Recognition of a DUF721 domain by a helical minibinder

The surface covered by the binder is a largely helical face of a DUF721 domain-containing protein from a Saprospiraceae bacterium. Methionines and other nonpolar side chains form its middle, with glutamates and a lysine around the edge. The binder, 83 residues long, approaches it with its first two helices. All structures and outcomes here come from computer prediction, and none has been measured by experiment.

Target sequence: MKRQNDQHIGAILGELVQQRKLKHKLYVKKVQSYWCEAMGPMIAEGTRNIEIQRQVLCLSVPSSTLRQELNLCRQEIIEKLNAHLGESYLKDLRFV

Starting binder sequence: DDLPLRIMRRVLEREYEELKEKYESAGPEDKPEIIDEIKEVIYEHLDSVFDYARKDPEEYREEIRRILRILRKFIDLLDRVLQ

Structure prediction before any mutation:
Amino acid sequence: MKRQNDQHIGAILGELVQQRKLKHKLYVKKVQSYWCEAMGPMIAEGTRNIEIQRQVLCLSVPSSTLRQELNLCRQEIIEKLNAHLGESYLKDLRFV
Amino acid sequence: DDLPLRIMRRVLEREYEELKEKYESAGPEDKPEIIDEIKEVIYEHLDSVFDYARKDPEEYREEIRRILRILRKFIDLLDRVLQ
């Protein structure tokens, strides 16, 4: 009984971990493919990299002026991307 | 929506002030670089302005007009550099 319960719990936890990994990969790809449409070609060309870490959008933007202006609009950006994802998945924005 | 244009406008405003300051502290040997920077800014932004104007001129009208006013300042700055 204990061994069978441990195996059942382990299988459920494994499935939950796999589902979170898949969702993460899908949402990263969705955001990356949507970025140019959302922000336009000029801002997209100024963005070197887009990642998500622990539900935080991580942008690599070399221009300090563009970073400052994007940061001022962080909430609107997060809302626009979350609307595209269909849920409030992104919690914050950070520059790396 | 006009979020990308609002960001572009504010970046452009900052770029104008920085380039104007650079011109005001420049000597004659710096003028060709300043002229090149004015060209780069104008060309970079014009395609976007026309793309948004073609896409939906009514939705983007206000921000496009604000951007055009700033681009006019870059043209005026070029005029000052050539004097």

Each trial alters the working design, the best one so far. Replacements are always in the binder.

Trial 1. Proline 4, which rests on target Met39, changes to leucine, and glutamate 44, which rests on target Met42, to methionine. Should the binder carry both, its predicted affinity will fall sharply. No reliable bound arrangement emerges, and neither replacement can be blamed separately. The starting design stays.

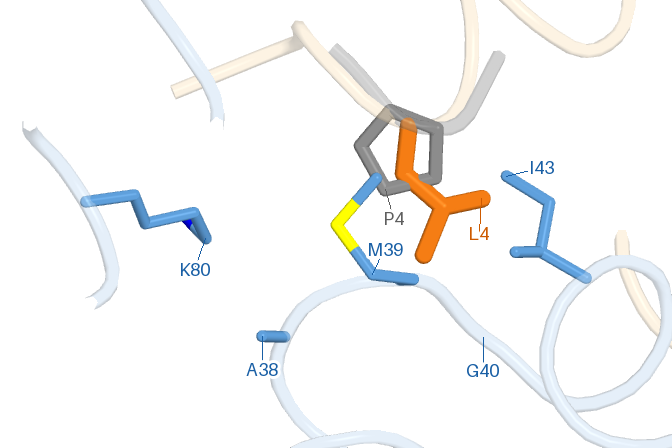
Proline 4 to leucine near target Ala38, Met39 and Gly40, with the old side chain gray, the new one orange and target residues blue. In every panel, a dashed line is a polar contact in that particular model; only those that persist from model to model count as bonds in the text.

Trial 2. Arginine 6, in the first helix, forms a salt bridge with target Glu76 and changes to leucine. The variant, modelled with the target, is seemingly a weaker binder. Leucine finds no lasting partner, and the bridge from binder Arg10 to target Glu69 also disappears. This acidic edge probably calls for a positive charge, and Arg6 is kept.

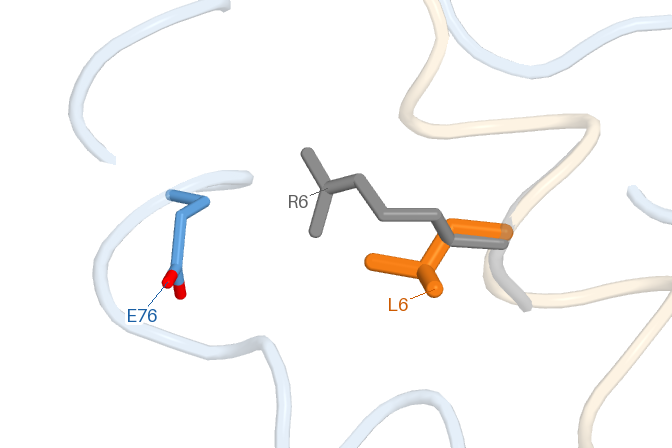
Arginine 6 to leucine beside target Glu76.

Trial 3. Isoleucine 7, seated against target Ile43, Leu70 and Cys73, changes to methionine. This replacement in the binding region is predicted to strongly disfavor binding. Methionine keeps those partners and reaches target Met39 and Glu69, but binder Leu3, Val11 and Glu44 each lose a contact, although Val11 gains target Met42. The longer, more flexible chain may unsettle the fit around it, so Ile7 stays.

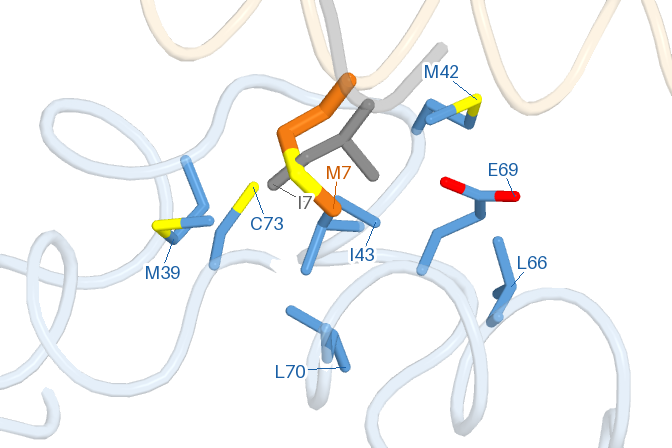
Isoleucine 7 to methionine among target Met39, Ile43, Leu70 and Cys73.

Trial 4. Leucine 3 changes to valine and valine 11 to alanine. The first lies against target Met39, Cys73, Glu76 and Ile77, the second against Thr65, Leu66 and Glu69. Should the binder carry this pair, its computed affinity will drop steeply. The model cannot place it with confidence. Shortening both side chains plausibly leaves gaps beneath the first helix, and neither replacement is kept.

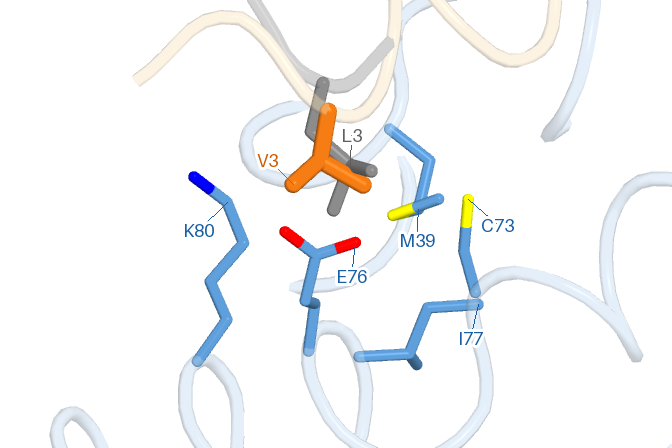
Leucine 3 to valine near target Met39, Cys73, Glu76 and Ile77.

Trial 5. Leucine 3, on the same mostly nonpolar patch, changes to arginine. Modelled in complex, this variant appears a much weaker binder, with no dependable placement. Although target Glu76 is close, burying a charge beside Met39 and Ile77 is probably costly. Leu3 remains.

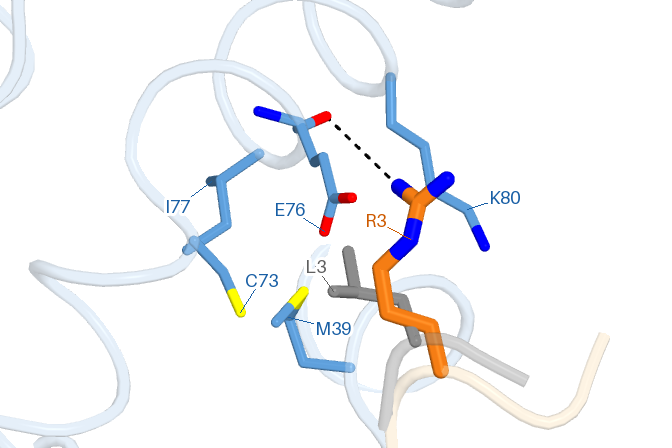
Leucine 3 to arginine near target Met39, Glu76 and Ile77.

Trial 6. Isoleucine 7 changes to serine at its site against target Ile43, Leu70 and Cys73. Serine here is predicted to disfavor binding heavily, and no convincing complex forms. A small polar group presumably leaves the site unfilled. Taken with the methionine result, this suggests that shape matters as well as hydrophobicity. Ile7 is retained.

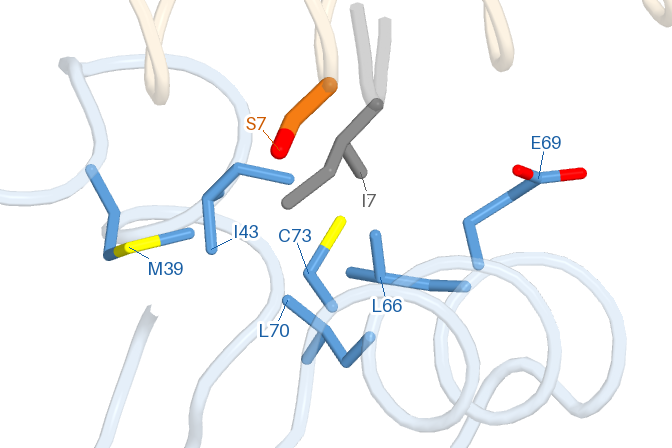
Serine in place of isoleucine 7, facing target Ile43, Leu70 and Cys73.

Trial 7. Aspartate 1, in the loop before the first helix, pairs with target Lys80 and changes to tyrosine. Should the binder carry it, affinity is expected to fall. Tyrosine makes no persistent contact, and binder Glu44 loses touch with target Met42. The missing charge pair is the likely cause, and Asp1 stays.

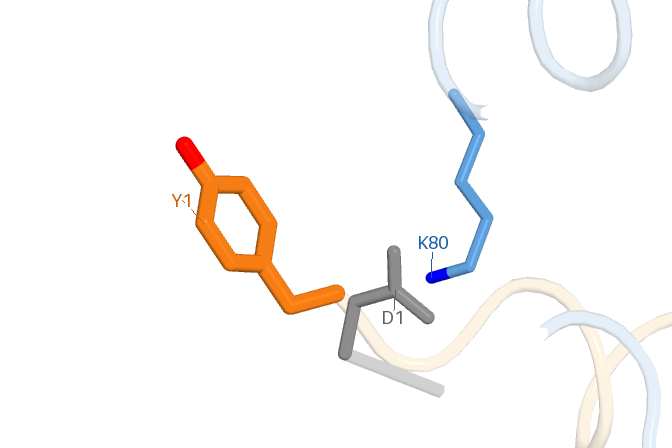
Aspartate 1 to tyrosine beside target Lys80.

Trial 8. Proline 4, on target Met39, changes to leucine, while arginine 10, which lies along target Glu69 and forms a salt bridge with it, changes to asparagine. The modelled variant is seemingly far weaker, and its position on the target is uncertain. Extra bulk at position 4, the lost charge at 10, or both could be responsible. The pair is dropped.

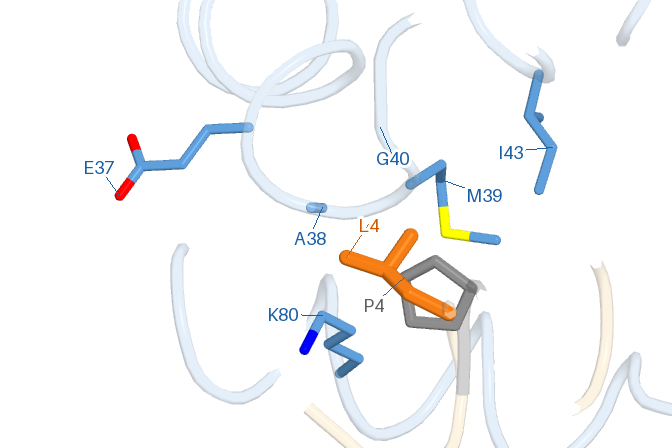
Proline 4 to leucine near target Met39, Gly40 and Ile43.

Trial 9. Glutamate 44, in the second helix against target Met42, changes to lysine. This replacement is predicted to favor binding. Lysine touches the same methionine and gains no salt bridge, so contacts alone do not explain the gain. A positive charge may simply suit a surface rich in glutamates. Lys44 enters the working design.

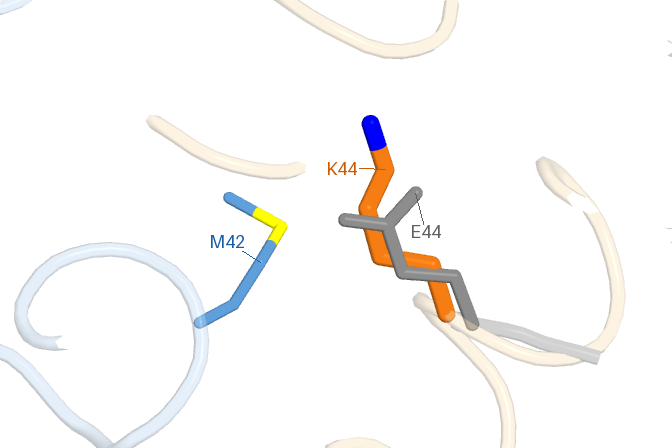
Glutamate 44 to lysine beside target Met42.

Trial 10. Proline 4, on target Met39, changes to alanine, and aspartate 51, which only grazes target Pro41, to tyrosine. Should the binder carry both, its predicted affinity will rise. Ala4 still meets Met39, though binder Leu3 no longer does. Tyr51 lies on Pro41 and hydrogen-bonds to target Glu37, while binder Ser48 bonds to the backbone of target Met42. The ring probably extends the interface and alanine suits a helix, but their shares cannot be separated. Both are carried forward.

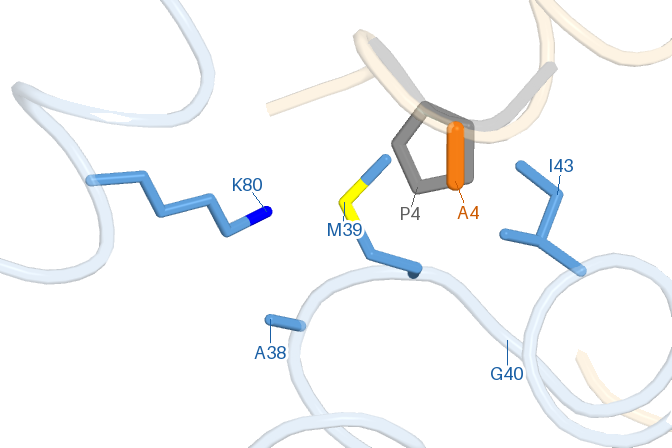
Proline 4 to alanine near target Ala38, Met39 and Gly40.

Trial 11. Aspartate 1, paired with target Lys80, changes to glutamate, and tyrosine 51, touching target Glu37 and Pro41, to isoleucine. In the modelled complex the variant looks a weaker binder. Glu1 preserves the salt bridge, and Ile51 keeps Pro41 but cannot hydrogen-bond to Glu37. Binder Arg10 also loses its bridge to target Glu69. Removing the tyrosine is a plausible cause, though not an isolated one. The working design is unchanged.

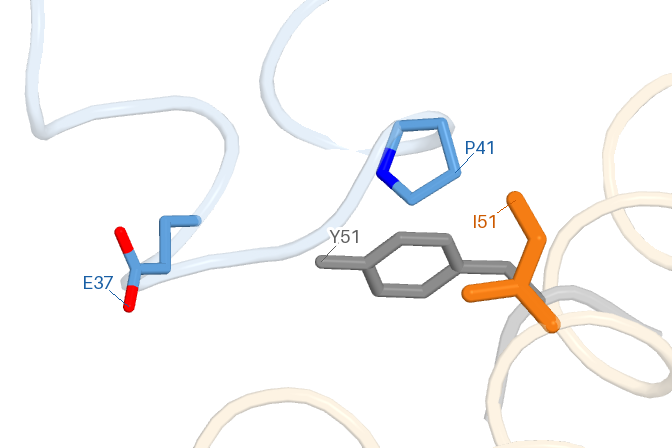
Tyrosine 51 to isoleucine beside target Glu37 and Pro41.

Trial 12. Methionine 8, against target Met42, changes to glutamine, as does glutamate 18, at the fringe of target Thr65. Together these replacements are predicted to favor binding. Gln8 still lies on Met42 and Gln18 hydrogen-bonds to Thr65, although binder Val11 leaves Thr65 and Ser48 loses its backbone bond. The new hydrogen bond and the removal of a negative charge may help, but neither replacement is tested alone. Both join the working design.

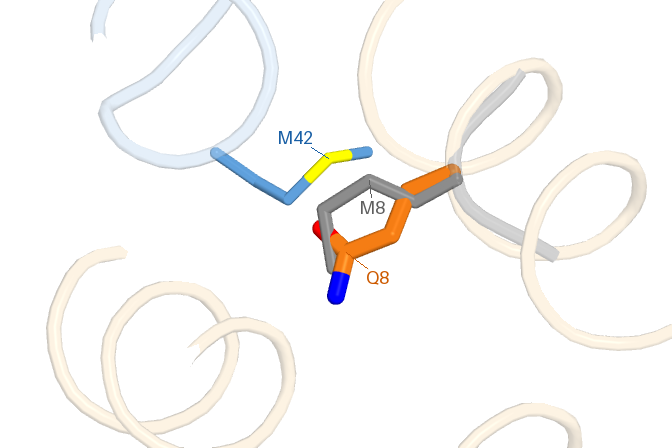
Methionine 8 to glutamine beside target Met42.

Trial 13. Alanine 4, on target Met39, changes to tyrosine. Should the binder carry this replacement, its computed affinity will fall greatly. The ring adds contact with target Ala38, but in the second helix Ser48 and Tyr52 stop nestling against target Pro41 and Gly40, respectively. Bulk here probably props the binder away, which would also fit the trials containing Leu4. Ala4 stays.

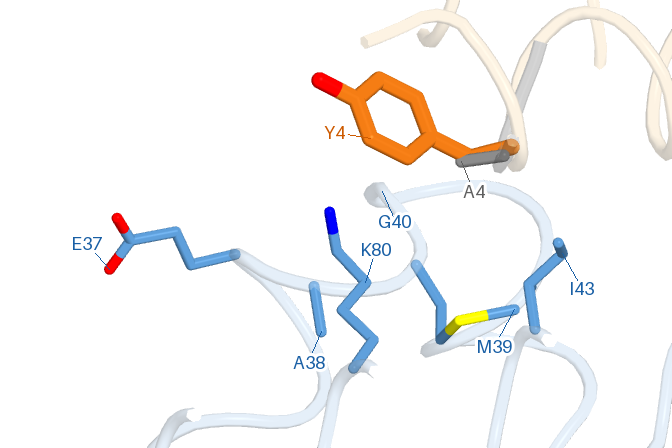
Alanine 4 to tyrosine near target Ala38, Met39 and Gly40.

Trial 14. Arginine 14 changes to tyrosine and tyrosine 51 to asparagine. By now Arg14 touches target Thr65, hydrogen-bonds to Gln68 and forms a salt bridge with Glu69, while Tyr51 contacts only target Pro41. The variant, as modelled, is seemingly weaker. Tyr14 retains Thr65 alone, Asn51 still meets Pro41, and binder Gln18 loses its bond to Thr65. The lost polar network is a likely cause, though the smaller residue at 51 may contribute. Neither is adopted.

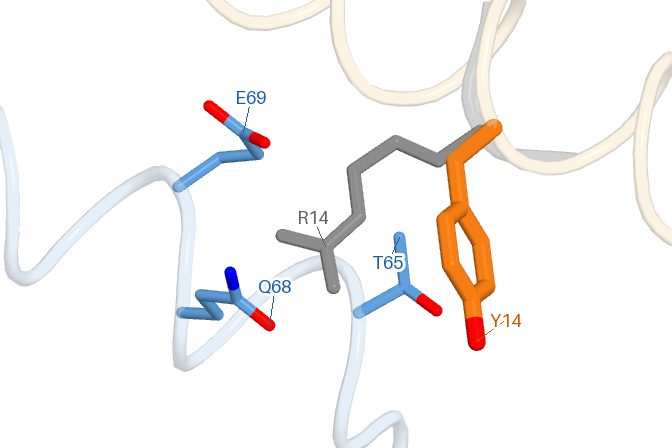
Arginine 14 to tyrosine near target Thr65, Gln68 and Glu69.

Trial 15. Glutamine 8, on target Met42, changes to phenylalanine, and lysine 55, paired with target Glu37, to leucine. The combination is predicted to disfavor binding. Phe8 keeps Met42, but Leu55 has no stable partner. The second helix trades contacts: Lys44 leaves Met42 and Tyr52 loses its hydrogen bond to the target Gly40 backbone, while Ser48 regains its bond to Met42. The broken salt bridge or crowding by the ring could be responsible. Gln8 and Lys55 remain.

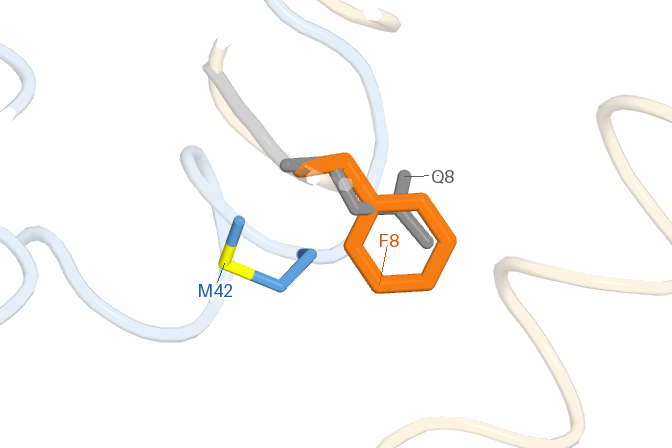
Glutamine 8 to phenylalanine beside target Met42.

Trial 16. Valine 41, in the second helix, changes to alanine, and aspartate 79, in the third, to glutamate. Neither has a regular partner on the target. Should the binder carry both, its predicted affinity will hold about steady. The new side chains also make no lasting contact, which probably explains the indifference. The working design stands.

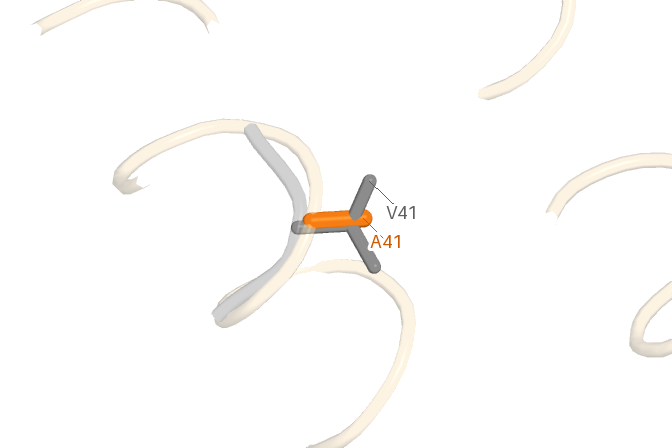
Valine 41 to alanine, with no target residue near enough to be drawn.

The best design overall comes from trial 12 and carries Ala4, Gln8, Gln18, Lys44 and Tyr51. It is predicted to bind far better than the starting design, through a confidently modelled interface.

Final binder sequence: DDLALRIQRRVLEREYEQLKEKYESAGPEDKPEIIDEIKEVIYKHLDSVFYYARKDPEEYREEIRRILRILRKFIDLLDRVLQ

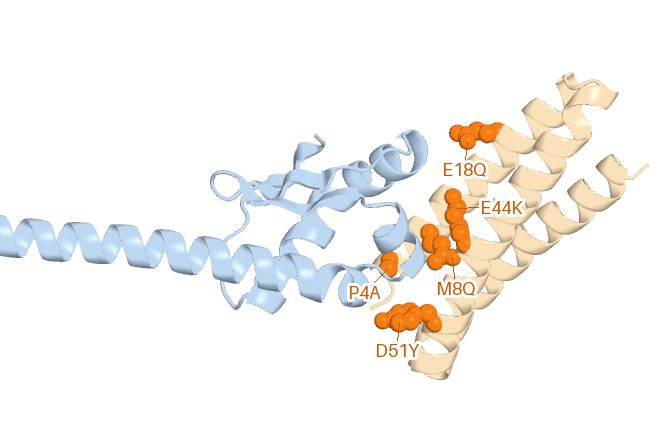
The final complex, with the target pale blue, the binder pale orange and side chains that differ from the start as orange spheres.

The predictions favor a closely fitted nonpolar core on the binder's first helix: leucine at 3 against target Cys73 and Ile77, isoleucine at 7 against Ile43 and Leu70, and a small residue at 4 over Met39. Val11 continues this strip onto target Leu66, though it is never varied alone.

Around the core they favor complementary charges, with an acid at binder position 1 for target Lys80, arginine at 6 for Glu76, and lysine rather than glutamate at 44. Support from paired replacements, which is less certain, extends to arginines at 10 and 14 for target Glu69, lysine at 55 for Glu37, tyrosine at 51 over Pro41, and glutamines at 8 and 18 for Met42 and Thr65. The changes to avoid, on these predictions, are bulk at position 4, charge at 3, a longer or a small polar side chain at 7, and the loss of salt bridges along the rim.